Mutations in a minibinder against a Desulfobulbales thioredoxin family protein

The target was a thioredoxin family protein from Desulfobulbales.

Target sequence, possibly one domain of the protein: MVSIQIAAPPGSLCKQTEQCIAQLIEDQGLDCSVELVHDFDTIIELGVYAIPGLLIDGTLKSVGRVPEIHELIDWLGLGQAP

Starting binder sequence: GKKKKKSKSEELRALIEKLERYKKMAEILRAQAERLEAAIEALEEEEGADEEAITNLIEQLRDVRMYQRQLQRMIRQAEEMIASQ

The two are predicted to dock like this:
């Protein structure tokens, strides 16, 4: 099971990121946990320096943009055909 | 857990470091807002306006500005706490 954290206060950026991940989980049948981190103090403690931040298994993958589906596929190791 | 030599000086230093991180994020959000503003303006001039893309950028800009306001409040609170030390 892969742990995904979305670090952003509530809003469109957070929702777009969550939707992108949810679509991929559904399409690929992934076993992932998704946690929304809304508190700025916690976001900064995670090392996120631009919003939204995305962490996969505790590793910061992107900041300051909604990740694209092809990036998520690559980071989750799905890029070589299922 | 890094709070083994906890003193008033250490607590103040931690608060100042937190404030510096908030200010750094505020600078990044300001730059993000400026880029979104420029992107929206450029798309609006190009026409055949990609209205969906423009709407998406406007929503992102609204979020960034809301985050800026929230972060500025947190900066003020941290500054007040430091001043009360």
């Amino acid at each position: 099971m892969v742990s995904i954290q979305i670090a952003a206060p509530p809003g469109s950026l957070c929702k777009q990121t969550e939707q992108c991940i949810a679509q991929l989980i559904e399409d690929q049948g992934l076993d992932c946990s998704v946690e929304l981190v809304h508190d700025f103090d916690t976001i900064i403690e995670l090392g996120v320096y631009a919003i939204p931040g995305l962490l996969i298994d505790g590793t910061l993958k992107s900041v300051g943009r909604v990740p694209e589906i092809h990036e998520l596929i690559d980071w989750l190791g799905l890029g070589q055909a299922p | 857990g890094k709070k083994k030599k906890k003193s008033k000086s250490e607590e103040l230093r931690a608060l100042i470091e937190k404030l510096e991180r908030y200010k750094k994020m505020a600078e990044i959000l300001r730059a993000q807002a400026e880029r979104l503003e420029a992107a929206i303006e450029a798309l609006e001039e190009e026409e055949g306006a990609d209205e969906e893309a423009i709407t998406n950028l406007i929503e992102q800009l609204r979020d960034v500005r809301m985050y800026q306001r929230q972060l500025q409040r947190m900066i003020r609170q941290a500054e007040e706490m430091i001043a009360s030390q």

All structures and binding outcomes here were predicted by computation, and none was measured in an experiment.

1. The first candidate changed N to D at position 56 and E to M at position 59, both in the binder's second helix. It was predicted to bind about as tightly as the starting design, which remained the reference, meaning the best design so far. Binder N56 had grazed target Q16, and E59 had grazed target S12 and Q16. Neither replacement kept a steady contact, suggesting that these light touches contributed little.

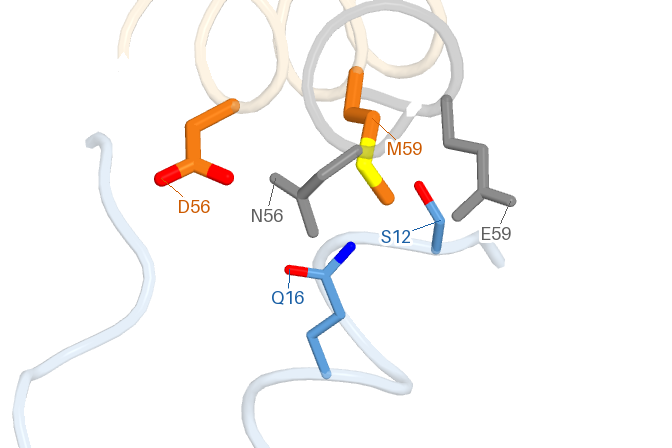
N to D at position 56 and E to M at position 59, with old side chains in gray, new ones in orange, and target S12 and Q16 in blue. These views use one predicted model apiece and draw its polar contacts as dashes; the text counts only contacts that most of the models share.

2. Mutating K to N at position 18, in the first helix, and E to N at position 59 left predicted binding about the same. Position 18 lost its packing against target D41, and N59 only brushed target S12. The binder shifted: its L29 gained target Y49 and A50, and its V64 gained target I51, while its R21, M25 and Y67 lost packing on target I44, F40 and P9, respectively. These gains and losses may have balanced, and the reference stood.

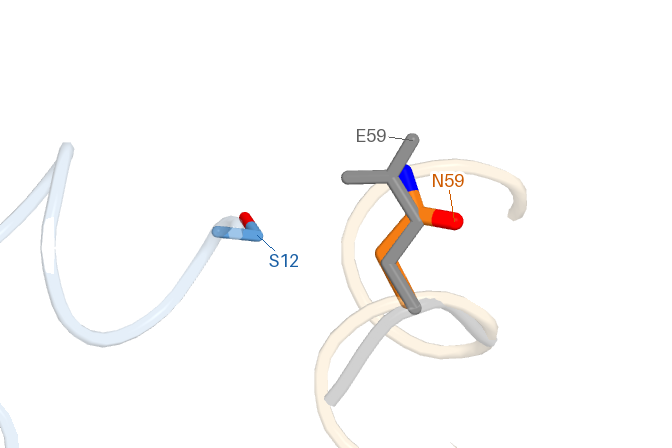
E to N at position 59 near target S12, with the old binder superimposed on the new pose.

3. With M to L at position 25 and Y to K at position 67, the candidate was predicted to bind more weakly. In the reference, M25 lay against hydrophobic target residues F40, I44 and I51, while Y67 packed against target P9 and I51 and hydrogen-bonded to the P9 backbone. The candidate could not be placed reliably. A branched leucine or a charged lysine might have fitted this surface poorly, but their effects were not separated.

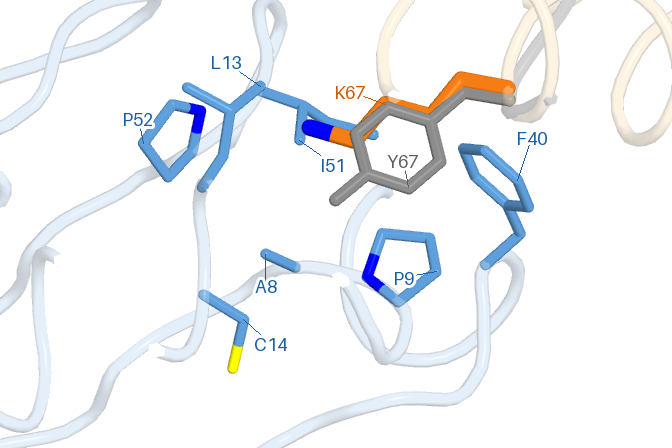
Y to K at position 67, overlaid on the earlier pose, among target residues including P9, F40 and I51.

4. A single mutation, D to L at position 63 in the second helix, weakened predicted binding. Binder D63 had nestled against target G11, S12 and L13, where a loop enters a helix, and hydrogen-bonded to the backbone of S12 and L13. A leucine side chain cannot make those bonds, which may explain why no dependable arrangement emerged.

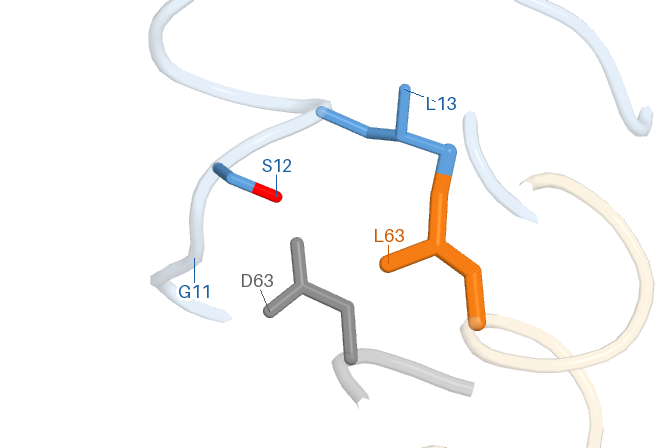
D to L at position 63 beside target G11, S12 and L13.

5. The candidate with D to M at position 63 was also predicted to bind more weakly. Its placement was uncertain too. Methionine is more flexible than leucine, so the shared result pointed to the loss of aspartate's polar interactions more than to one awkward shape.

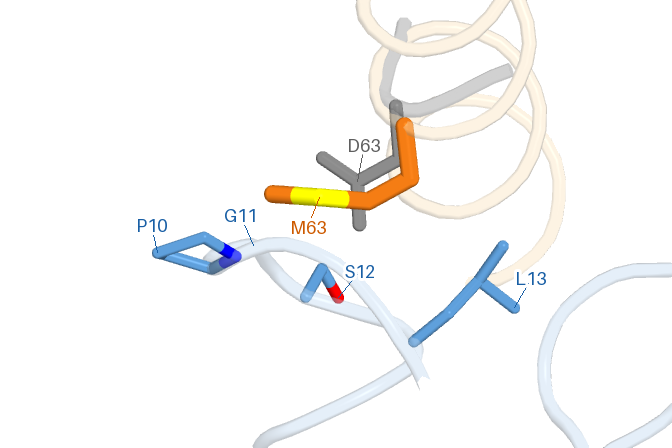
D to M at position 63, overlaid on the earlier pose, with target P10, G11, S12 and L13.

6. Changing E to A at position 59 and Y to L at position 67 gave weaker predicted binding. No trustworthy pose was obtained. Leucine kept hydrophobic character but lacked the tyrosine hydroxyl that could bond to the backbone of target P9. Position 67 was the likelier cause, since other candidates had tolerated mutations at 59.

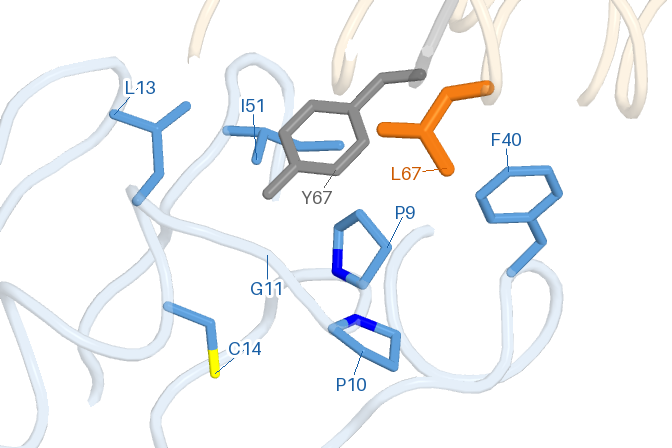
Y to L at position 67 among target residues including P9, P10, F40 and I51.

7. This candidate combined Y to F at position 22 with Y to R at position 67 and was predicted to bind more weakly. Binder Y22, in the first helix, had rested against target D41, but the new contacts could not be assigned with confidence. Arginine's charge may have been unwelcome near target P9 and I51, although a cost at position 22 could not be excluded.

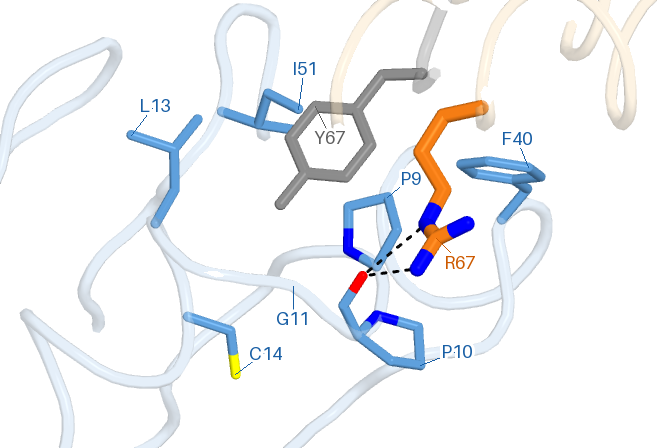
Y to R at position 67 with target residues including P9, L13, F40 and I51.

8. After E to V at position 59 and Q to N at position 70, predicted binding was essentially unchanged. Binder V59 only skimmed target S12, and the shorter N70 lost the contact that Q70 had made with target F40. Elsewhere, binder R21 gained a salt bridge to target D41, possibly offsetting that loss. The starting design was still the reference.

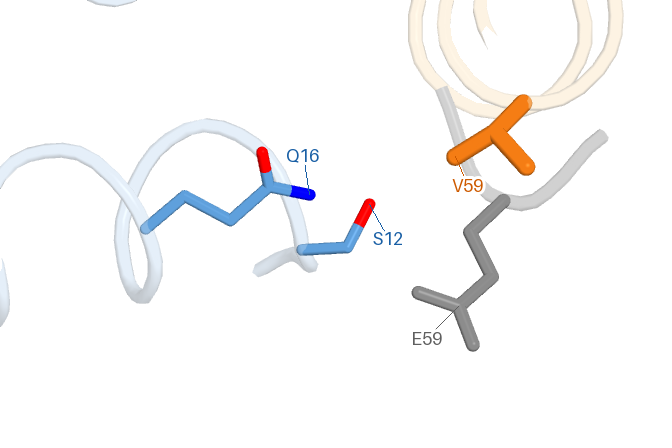
E to V at position 59 near target S12 and Q16.

9. Mutating R to G at position 21 and K to R at position 24, both in the first helix, gave a candidate predicted to bind more tightly. Binder R21 had packed against target I44, which glycine scarcely reached, and neither side chain at position 24 held a steady contact. The contacts did not explain the gain. Both mutations were carried forward in the new reference.

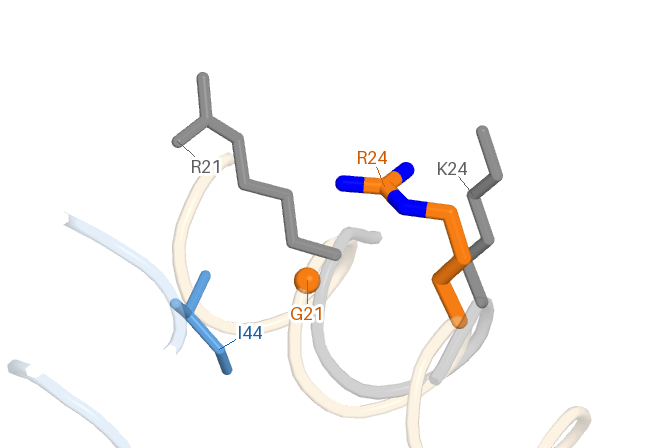
R to G at position 21 and K to R at position 24, with target I44.

10. With E to M at position 59 and D to N at position 63, the binder was predicted to bind far more weakly. Reference D63 lay against target G11 and S12 and bonded to the S12 backbone, whereas the candidate had no reliable placement. Since M59 had been tolerated in candidate 1, suspicion fell on N63. Asparagine is close to aspartate in size but lacks the negative charge that suits exposed backbone NH groups at the start of a helix.

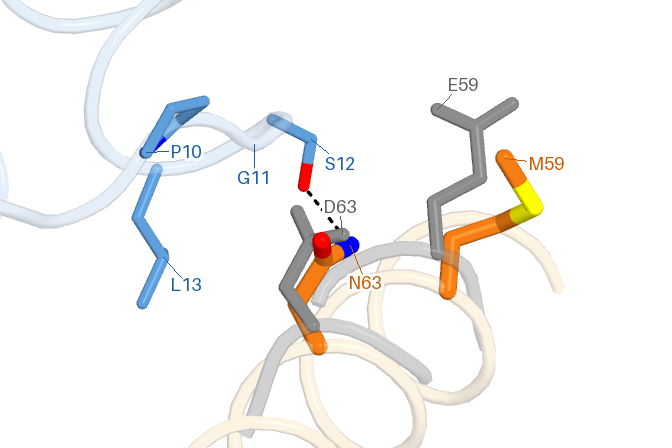
D to N at position 63 and E to M at position 59, with target P10, G11, S12 and L13.

11. The mutation L to K at position 71, in the second helix, sharply weakened predicted binding. Binder L71 had packed against target F40, and with lysine the complex could not be modelled confidently. Placing a charge where leucine had covered an aromatic ring was probably costly.

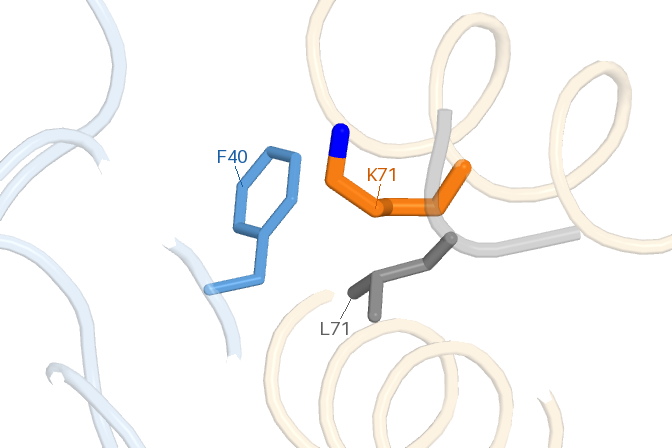
L to K at position 71 beside target F40.

12. Changing Y to R at position 22 produced a candidate predicted to bind more tightly. Tyrosine had hydrogen-bonded to target D41 and packed against D41 and I44. Arginine formed a salt bridge with D41 instead, and this charge pairing apparently outweighed the lost packing, including that of binder M25 against target Y49. The candidate became the reference.

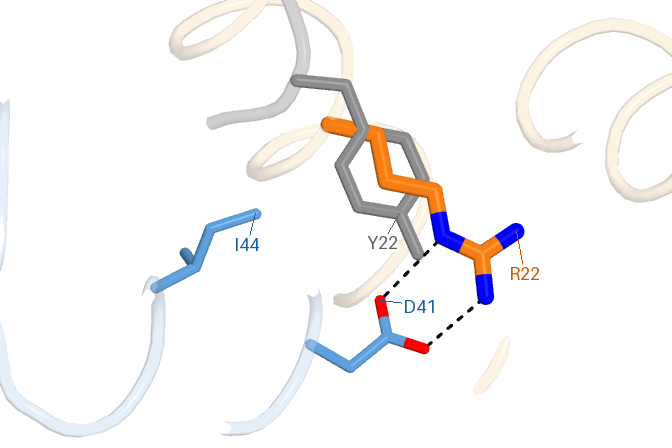
Y to R at position 22 with target D41 and I44.

13. Mutating G to N at position 1 made no appreciable difference to predicted binding. Neither residue, in the loop at the binder's N terminus, engaged the target steadily, and the mutation was not kept.

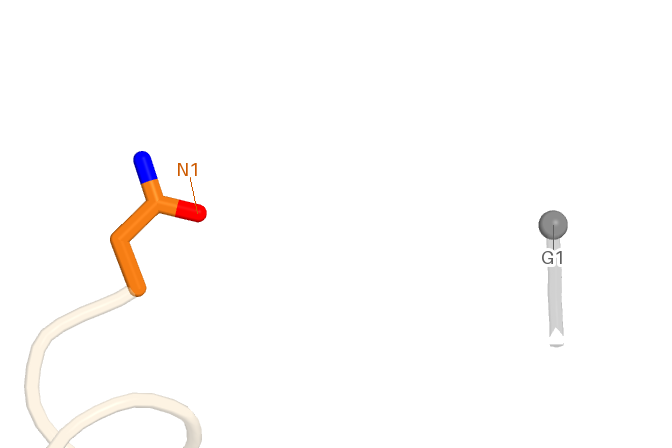
G to N at position 1, with the old binder superimposed on the new pose and no target residue near enough to draw.

14. The candidate with I to G at position 28 and E to T at position 59 was predicted to bind far more tightly. Binder I28, in the first helix, had packed against target Y49 and A50. G28 only grazed Y49, and T59 stayed marginal at target S12. However, binder R24 and M25 now packed against target Y49, and binder Q32 reached target G64. Removing the bulky isoleucine may have let the helix settle closer, though neither mutation was tested alone. Both entered the reference.

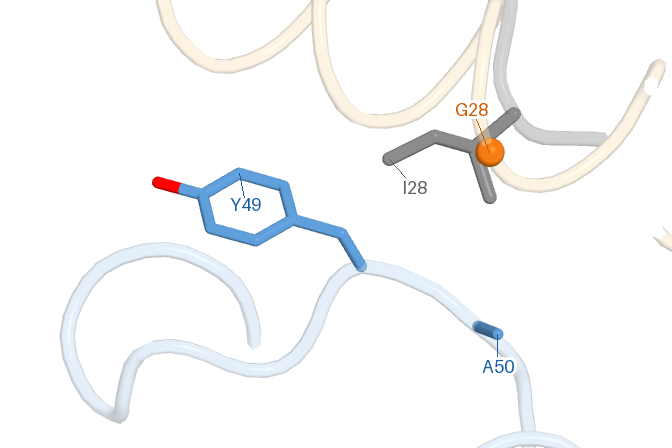
I to G at position 28 beside target Y49 and A50.

15. Pairing Q to F at position 32 with M to H at position 74 made predicted binding much weaker. Binder Q32 had hydrogen-bonded to the backbone of target I51 and packed against target G64, while phenylalanine hardly touched either. H74 retained methionine's contact with target F40, but binder N56 lost a hydrogen bond to target Q16. The missing bonds, a more polar neighbour for F40, or both could have been responsible.

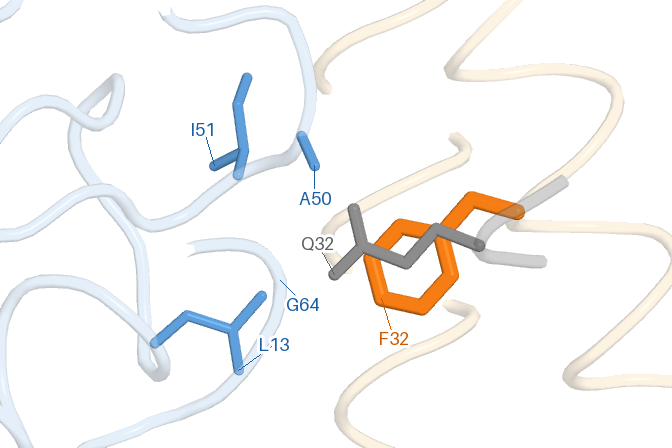
Q to F at position 32 with target L13, A50, I51 and G64.

16. With L to V at position 29 and Q to R at position 32, both in the first helix, the candidate was predicted to bind more weakly. The shorter valine lost leucine's contact with target I51. Arginine packed against target L13 and hydrogen-bonded to the backbone of target I51 and G64. Binder D63 traded packing on target S12 for a hydrogen bond to it, and binder Y67 lost its bond to the target P9 backbone. The added bonds seemingly did not repay the losses.

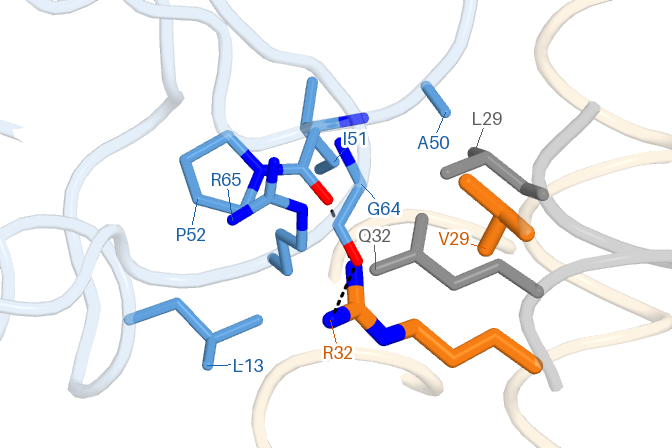
Q to R at position 32 and L to V at position 29, with target residues including L13, I51 and G64.

17. Changing T to S at position 59 and Y to S at position 67 left predicted binding about level with the reference, which was retained. Position 59 still brushed target S12. S67 kept contact with target F40 but lost tyrosine's bonds to the target P9 and P10 backbone and its packing on P9 and I51. New packing of binder Q32 on target A50 and binder V64 on target I51 may have compensated.

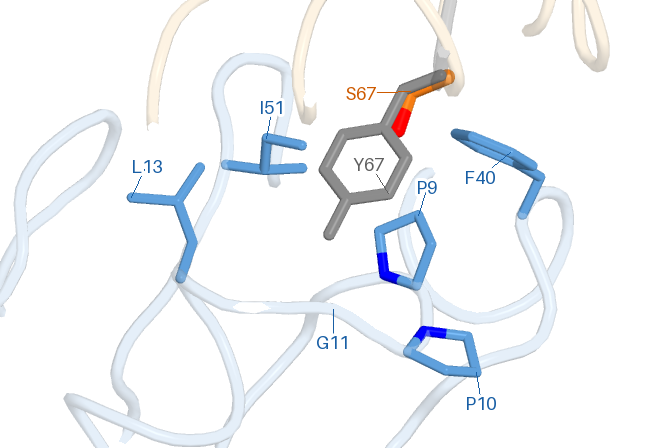
Y to S at position 67 among target residues including P9, P10, F40 and I51.

The best design was candidate 14, predicted to bind far more tightly than the start. It carried R to G at position 21, Y to R at position 22, K to R at position 24, I to G at position 28 and E to T at position 59.

Final binder sequence: GKKKKKSKSEELRALIEKLEGRKRMAEGLRAQAERLEAAIEALEEEEGADEEAITNLITQLRDVRMYQRQLQRMIRQAEEMIASQ

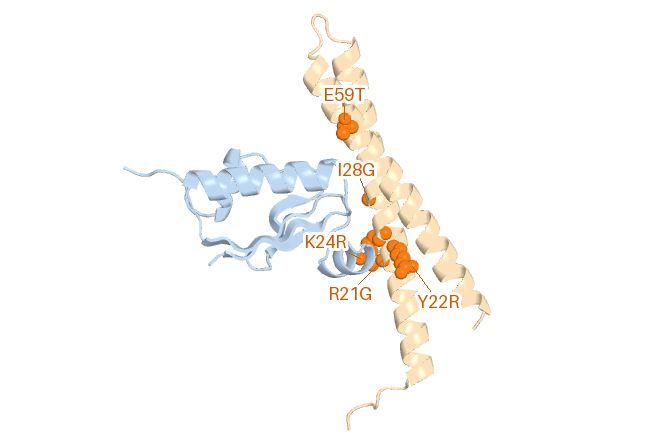
The whole final complex, with the target in pale blue, the binder in pale orange and side chains that differ from the start as orange spheres.

On the binder's second helix, the predictions favored aspartate at position 63, bonded to the backbone of target S12 and L13, and hydrophobic leucine at 71, covering target F40 alongside binder Q70 and M74. Tyrosine at 67 linked the target's P9 loop to F40 and I51 but was not indispensable: a serine candidate held level in a later background, whereas those with lysine, leucine or arginine fared worse, each with a second mutation. Position 59 accepted varied side chains.

On the first helix, the predictions favored positively charged arginine at 22, opposite target D41. Glycines at 21 and 28 and arginine at 24, which ultimately hydrogen-bonded to target Y49, were favored too, though only as parts of paired mutations. The best design also kept hydrophobic M25 against target F40, I43, I44 and Y49, hydrophobic L29 against target I51, and polar Q32 bonded to that residue's backbone. The clearest things to avoid were an uncharged replacement for binder D63 and a lysine at 71 facing target F40.